# Substitutions in a minibinder against a Ruegeria carrier domain-containing protein

The target is a carrier domain-containing protein from Ruegeria.

Target sequence: MSEQGIANFISGTILDGRQVAPSDELLMSGLLDSLAVMTLVAHLETEMQVEIPADKITFENFSSVQNVMSLLKTL

Starting binder sequence: MNEMEKRLIKAMIRFVKEVKEIIKTPPLPEKDLILQLLIIQDAYIFLKGIIDDDDDDDDDDDFSEDVLEGLIDLIERLYEEIVEKLAKA

Every structure and effect described here is a computational prediction, judged at the binding interface rather than measured.

## Step 1: p.Ile39Leu, p.Asp42Ser

Q: What do leucine at 39 and serine at 42 do in the binder's second helix?

A: They make a poorer predicted binder, so the starting design remains the running best. Leu39 keeps isoleucine's contact with target Met38 and adds Ser34 and Val37. Ser42 preserves aspartate's hydrogen bonds to target Ser34 and the Leu35 backbone. These contacts leave the decline unexplained.

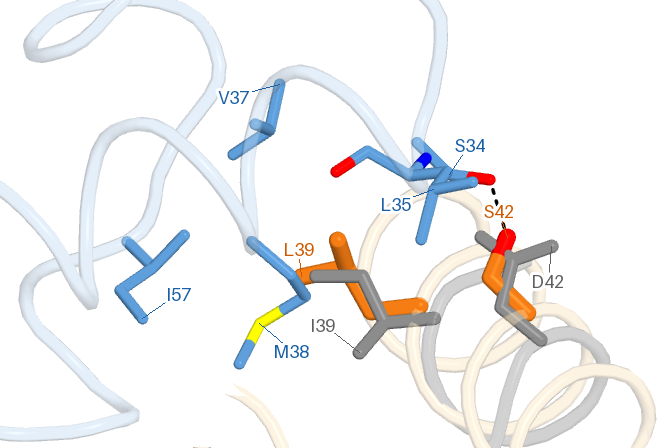
Close-up of p.Ile39Leu and p.Asp42Ser, old side chains gray and new ones orange, with target Ser34, Leu35, Val37 and Met38 in blue. Each close-up shows one of several predicted models, with close polar atoms joined by dashes; the description keeps to bonds found in a majority of the models.

## Step 2: p.Met4Leu, p.Arg7Phe, p.Phe15Tyr, p.Glu18Arg

Q: How do these four substitutions along the first helix fare?

A: The variant is a much poorer predicted binder. Phe15 touches target Met38, Ala54 and Ile57, whereas Tyr15 keeps only Met38. Arg18 pairs with target Glu45 but gives up glutamate's hydrogen bond to the Ala54 backbone. Leu4 loses target Thr13, and Phe7 moves from Thr46 to Thr39, Ala42 and His43.

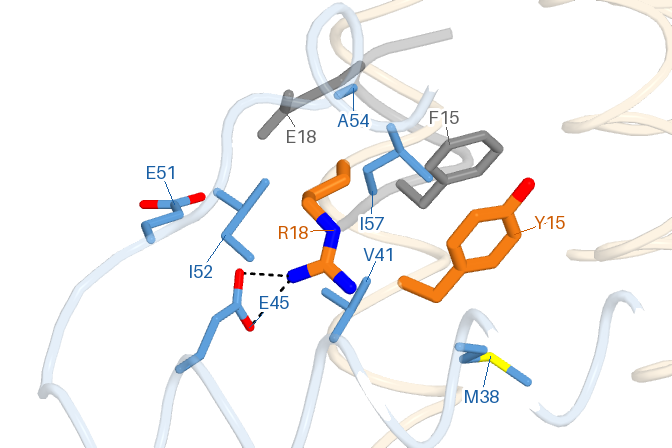
p.Glu18Arg and p.Phe15Tyr with target Met38, Glu45, Ala54 and Ile57.

## Step 3: p.Leu8Ala, p.Ile22Ala

Q: What if two first-helix side chains shrink to alanine?

A: The result is a poorer predicted binder. Ala8 only grazes target Met38, where leucine rested, and Ala22 no longer reaches target Ala54 and Asp55. Lost nonpolar packing is the likely cost.

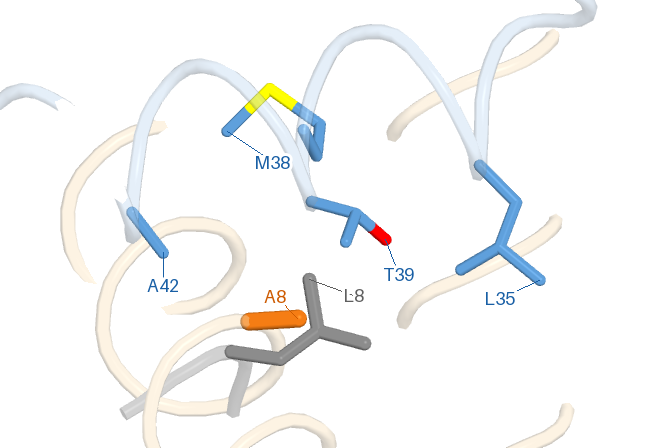
p.Leu8Ala with target Met38, Thr39 and Ala42.

## Step 4: p.Phe15Val, p.Glu18Trp, p.Lys31Tyr, p.Leu35Gln

Q: What follows from these changes across both helices?

A: A much poorer predicted binder emerges, with no reliable placement on the target. In the running best, binder Lys31 lies against target Phe59, and binder Leu35 against Ser34 and Thr58. Polar glutamine and the loss of the Phe15 ring may both weaken the packing.

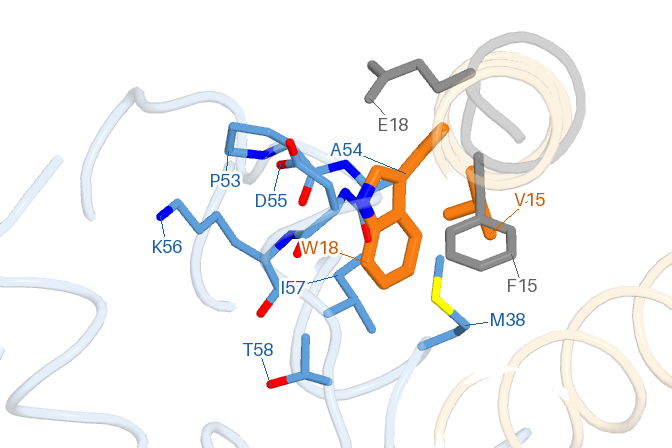
p.Glu18Trp and p.Phe15Val overlaid on the earlier pose, near target Met38, Ala54 and Ile57.

## Step 5: p.Ala11Val, p.Phe15Trp, p.Glu18Asn, p.Leu35Phe

Q: How does the binder respond to three larger side chains and an asparagine?

A: It becomes a much poorer predicted binder. Val11 still meets target Ala42, but Trp15 loses Ile57 and Asn18 loses the hydrogen bond to Ala54. Phe35 reaches further than leucine, spanning target Leu27, Val37, Ile57, Thr58 and Phe59, though any benefit is hidden in this combination.

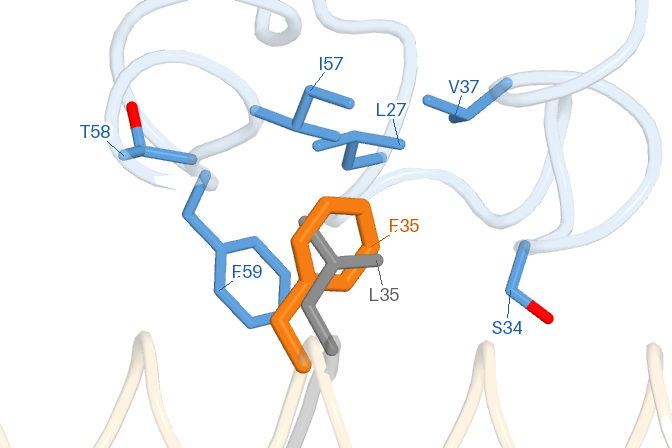
p.Leu35Phe with target Leu27, Val37, Ile57 and Phe59.

## Step 6: p.Asp32Asn, p.Leu35Phe

Q: What happens when phenylalanine at 35 comes with asparagine at 32?

A: This is a better predicted binder, and both substitutions enter the running best. Phe35 again covers the largely hydrophobic patch around target Leu27, Val37, Ile57 and Phe59. Asn32 only brushes target Thr58 and drops aspartate's hydrogen bond to the Phe59 backbone. The ring's broader packing plausibly drives the gain, although neither substitution is tested alone.

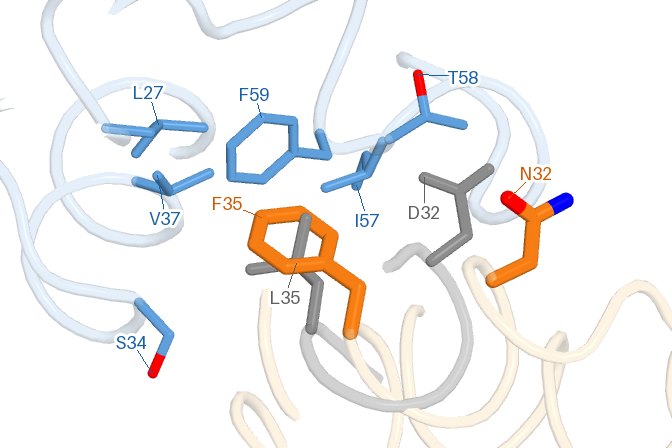
p.Leu35Phe and p.Asp32Asn with target Leu27, Val37, Thr58 and Phe59.

## Step 7: p.Glu30Lys, p.Lys31Ile, p.Ile39Leu, p.Val83Lys

Q: Where do lysines at 30 and 83, isoleucine at 31 and leucine at 39 lead?

A: They yield a much poorer predicted binder. In the running best, Lys31 lies against target Phe59 and forms a salt bridge with Glu60. Ile31 cannot make that bridge and scarcely reaches the ring. Leu39 adds target Val37, while positions 30 and 83 make no lasting target contact before or after.

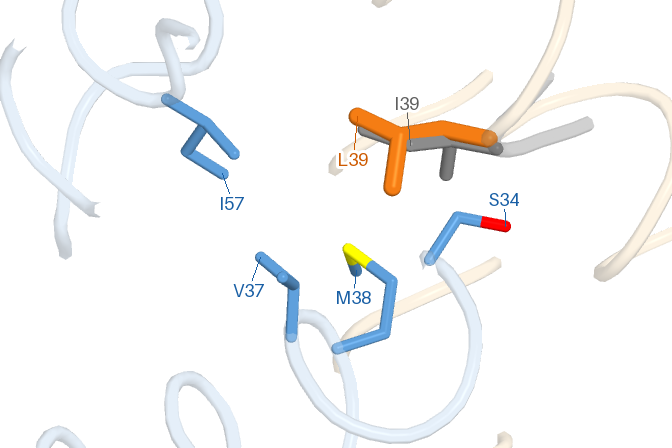
p.Ile39Leu with target Ser34, Val37 and Met38.

## Step 8: p.Arg7Tyr, p.Phe35Tyr

Q: What is the effect of tyrosine at both 7 and 35?

A: The design is a far poorer predicted binder. Tyr7 retains arginine's contact with target Thr46, but Tyr35 loses Val37, and binder Lys31 slips off target Phe59. A hydroxyl may sit badly in this hydrophobic patch.

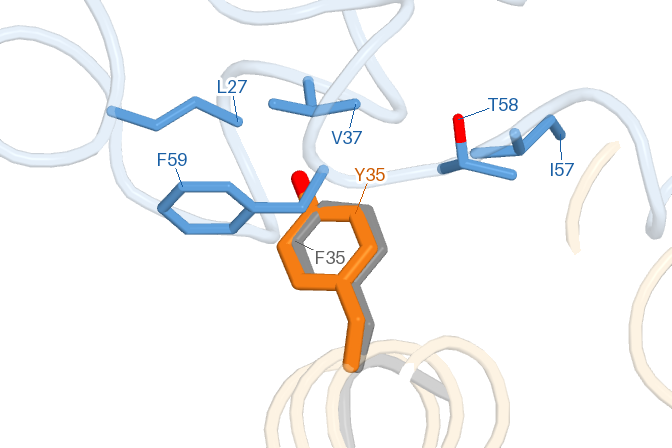
p.Phe35Tyr with target Leu27, Val37 and Phe59.

## Step 9: p.Ala11Trp, p.Met12Asp, p.Arg14Tyr, p.Phe15Thr

Q: What comes of rewriting the middle of the first helix?

A: Out comes a much poorer predicted binder, whose position on the target is uncertain. The substitutions remove the Phe15 ring along with Arg14, which bridges to target Glu45 and hydrogen-bonds to the Ile52 backbone. Trp11 may also crowd target Ala42, and Asp12 brings charge near hydrophobic Met38.

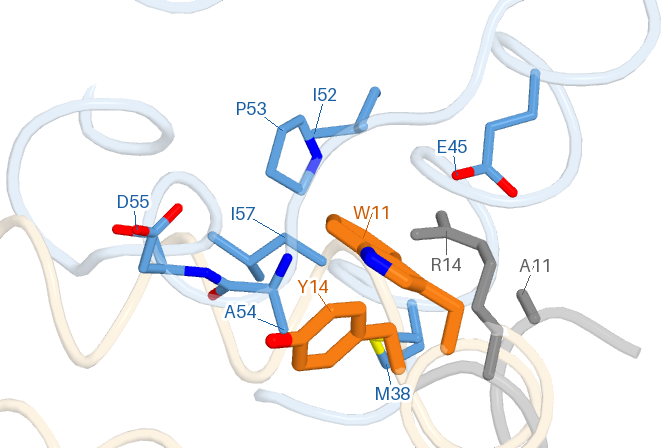
p.Ala11Trp and p.Arg14Tyr overlaid on the earlier pose, near target Met38, Glu45 and Ile52.

## Step 10: p.Arg7Met, p.Phe15Ala, p.Glu18Leu, p.Phe35Trp

Q: How does a smaller residue at 15 and a larger one at 35 work with methionine at 7 and leucine at 18?

A: The combination is a much poorer predicted binder, and its pose shifts. Ala15 keeps only target Met38. Leu18 takes over Phe15's partners but loses the hydrogen bond to target Ala54. Trp35 loses target Leu27 and Ile57, and Met7 leaves Thr46 for Thr13 and Thr39.

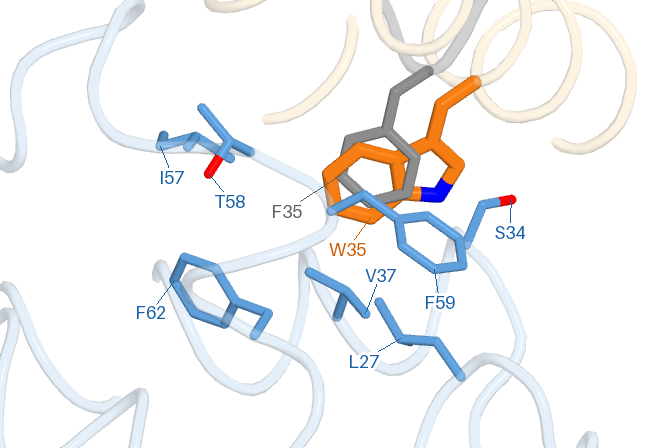
p.Phe35Trp with target Leu27, Val37, Ile57 and Phe59.

## Step 11: p.Ala11Phe, p.Phe35His

Q: What about phenylalanine at 11 and histidine at 35?

A: This pair gives a far poorer predicted binder that cannot be placed with confidence. Phe11 may be too large opposite target Ala42, and histidine is smaller and more polar than the ring it replaces beside target Leu27 and Val37. Either could be responsible.

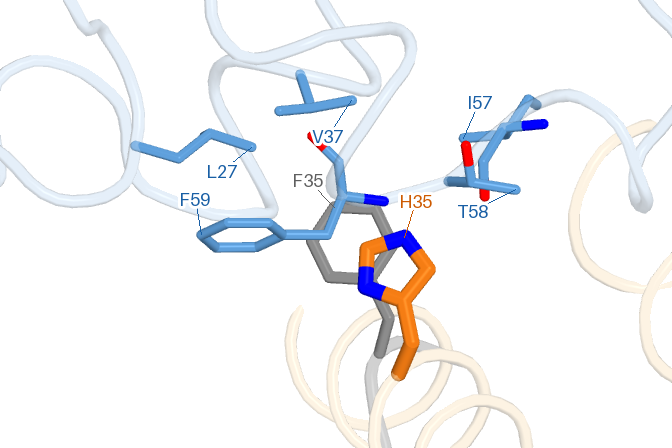
p.Phe35His overlaid on the earlier pose, near target Leu27, Val37 and Phe59.

## Step 12: p.Leu8Glu, p.Lys31Tyr

Q: How do glutamate at 8 and tyrosine at 31 fare?

A: The variant is a much poorer predicted binder, with no dependable pose. A charge replaces the leucine that covers target Met38, and tyrosine cannot supply lysine's salt bridge to target Glu60. Both plausibly hurt.

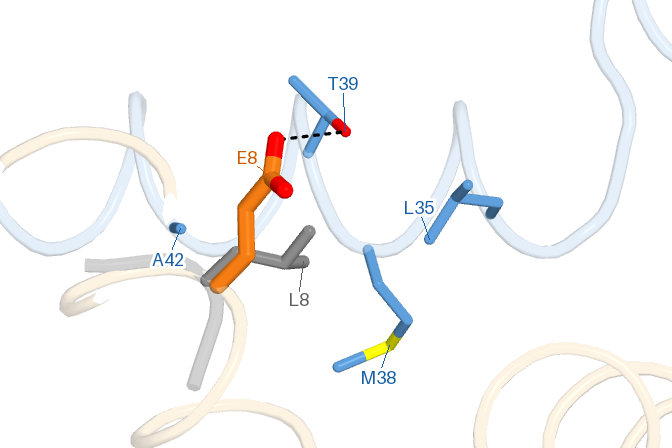
p.Leu8Glu with target Leu35, Met38 and Thr39.

## Step 13: p.Ala11Lys, p.Arg14Tyr

Q: What if the positive charge moves from position 14 to 11?

A: That makes a much poorer predicted binder. Lys11 inherits arginine's bonds to target Glu45 and the Ile52 backbone, while Tyr14 hydrogen-bonds to Glu51. With those partners still engaged, the contacts do not readily explain the drop.

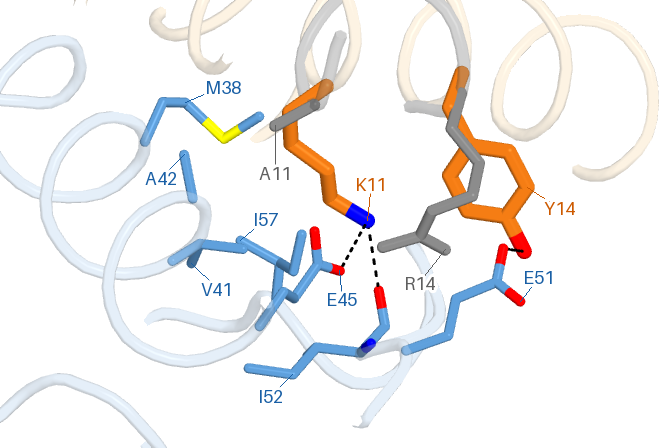
p.Ala11Lys and p.Arg14Tyr with target Glu45, Glu51 and Ile52.

## Step 14: p.Met4Phe, p.Arg7Lys, p.Arg14Phe, p.Leu38Tyr

Q: What do three aromatic rings and a lysine bring?

A: They produce a far poorer predicted binder. Phe14 still touches target Glu51 but forfeits the bonds to Glu45 and Ile52, a likely cost. Phe4 trades target Phe9 for Thr39, and Lys7 stays at Thr46. Tyr38 only skims target Ser34, which the binder's backbone hydrogen-bonds to in the running best.

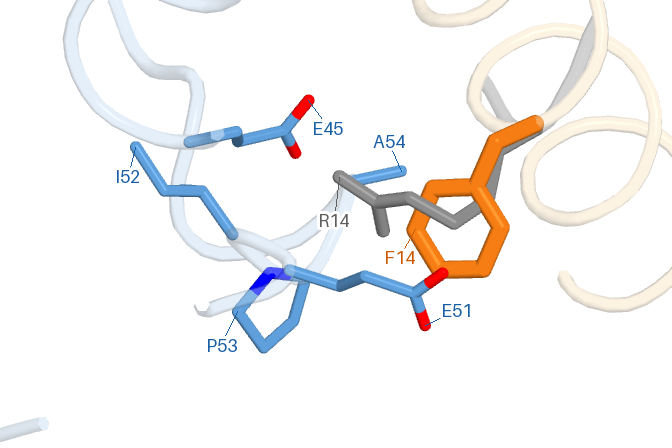
p.Arg14Phe with target Glu45, Glu51 and Ile52.

## Step 15: p.Leu8Phe, p.Arg14Ala, p.Glu18Asp, p.Asp42Val

Q: How does the design respond to these substitutions at 8, 14, 18 and 42?

A: It is a much poorer predicted binder and finds no trustworthy pose. Ala14 and Val42 lack the polar groups that bond to target Glu45 and Ser34, respectively. Asp18 shortens the reach toward target Ala54, and Phe8 adds bulk at Met38. Their effects cannot be separated.

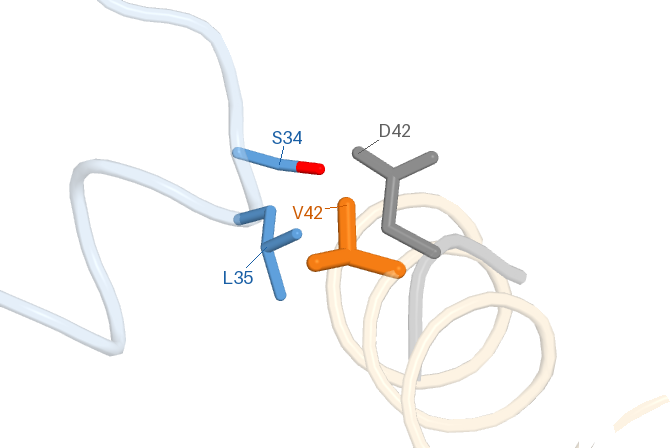
p.Asp42Val overlaid on the earlier pose, near target Ser34 and Leu35.

## Step 16: p.Lys31Glu, p.Ile39Leu, p.Asp53Lys, p.Asp58Glu

Q: What follows from two charge reversals and two conservative swaps?

A: A much poorer predicted binder results. Glu31 loses the salt bridge to target Glu60, may repel it, and hardly meets Phe59. Leu39 again adds target Val37. Binder positions 53 and 58 have no stable target contact either way.

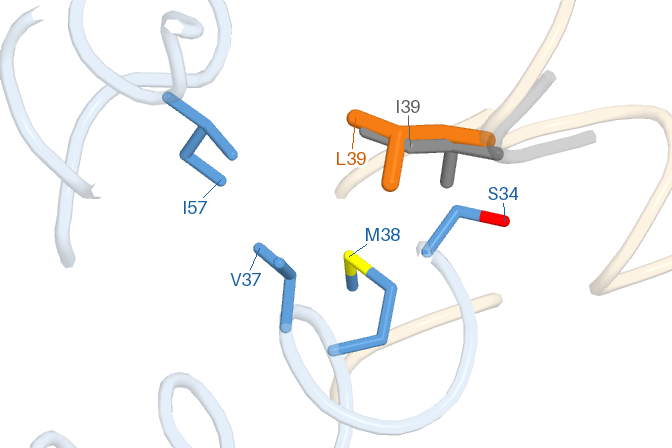
p.Ile39Leu with target Ser34, Val37, Met38 and Ile57.

## Step 17: p.Arg7Leu, p.Leu8Ile

Q: What do leucine at 7 and isoleucine at 8 change?

A: The variant is a comparable predicted binder, and the running best stays. Leu7 only grazes target Ala42 and Thr46, and Ile8 rests against Thr39 instead of Met38. Arginine's charge therefore seems dispensable here.

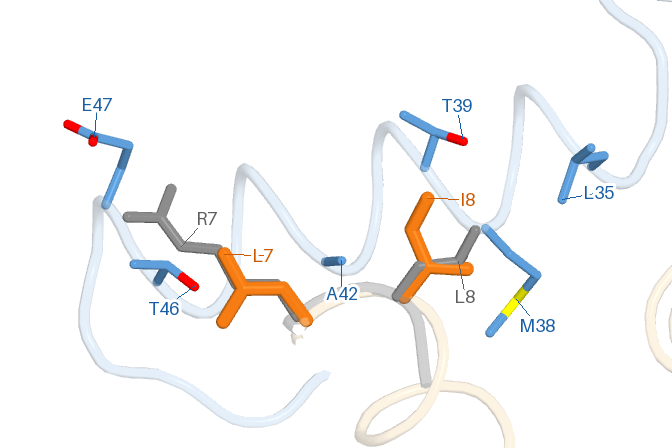
p.Leu8Ile and p.Arg7Leu with target Met38, Thr39, Ala42 and Thr46.

## Step 18: p.Arg14Ile, p.Glu18Met

Q: What if two charged first-helix residues become hydrophobic?

A: The design becomes a far poorer predicted binder, with no convincing placement. The original pair bonds to target Glu45 and the backbone of Ile52 and Ala54. Nonpolar replacements probably leave those groups without good partners.

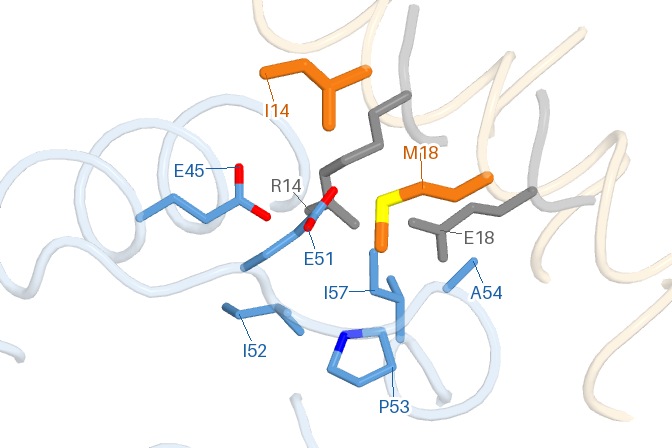
p.Glu18Met and p.Arg14Ile with target Glu45, Ile52 and Ala54.

## Step 19: p.Ala11Ser, p.Ile22Leu, p.Asp42Ala, p.Asp54Gly

Q: How do serine at 11, leucine at 22 and the removal of two aspartates fare?

A: Together they make a better predicted binder, and all four enter the running best. Ser11 keeps its place against target Ala42 and adds a hydrogen bond to Glu45. Leu22 retains target Ala54 and Asp55, and Gly54, in a binder loop, makes no steady contact. Binder Ala42 gives up its hydrogen bonds but nestles against target Ser34 and Leu35, removing a negative charge near Asp33. That relief and the serine's bond may both help, though neither is isolated.

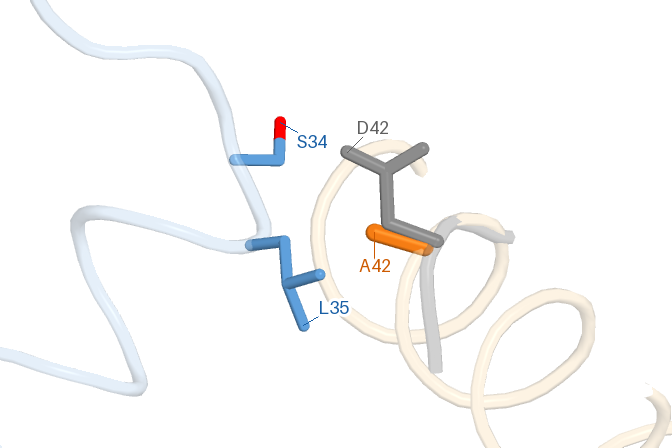
p.Asp42Ala with target Ser34 and Leu35.

## The overall best design

The best design carries p.Ala11Ser, p.Ile22Leu, p.Asp32Asn, p.Leu35Phe, p.Asp42Ala and p.Asp54Gly. It is a better predicted binder than the start, with a confidently modelled interface.

Final sequence: MNEMEKRLIKSMIRFVKEVKELIKTPPLPEKNLIFQLLIIQAAYIFLKGIIDDGDDDDDDDDFSEDVLEGLIDLIERLYEEIVEKLAKA

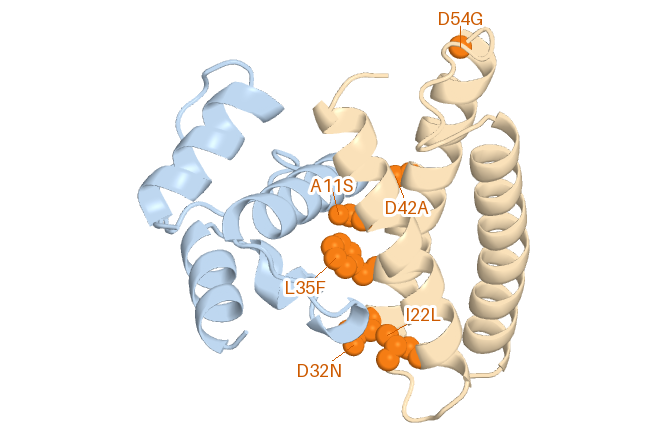
The whole final complex, target pale blue and binder pale orange, with side chains that differ from the start as orange spheres.

## What this target wants

The predictions favor two phenylalanines on the binder: Phe15 against target Met38, Ala54 and Ile57, and Phe35 on the patch around Leu27, Val37 and Phe59. Aliphatic side chains at binder positions 8, 22 and 39 extend this packing.

Around it, they favor Arg14 for target Glu45 and the Ile52 backbone, Glu18 for the Ala54 backbone, and Lys31 for Phe59 and Glu60. Small residues suit the binder at 11 and 42, with serine and alanine in the best design, though serine at 42 appears in a poorer predicted binder.

The predictions argue against bulk at 11, charge at 8, leucine at 39, and replacing Arg14, Glu18, Lys31 or either phenylalanine, even with another ring. Because every step combines substitutions, these preferences are inferred from recurring patterns.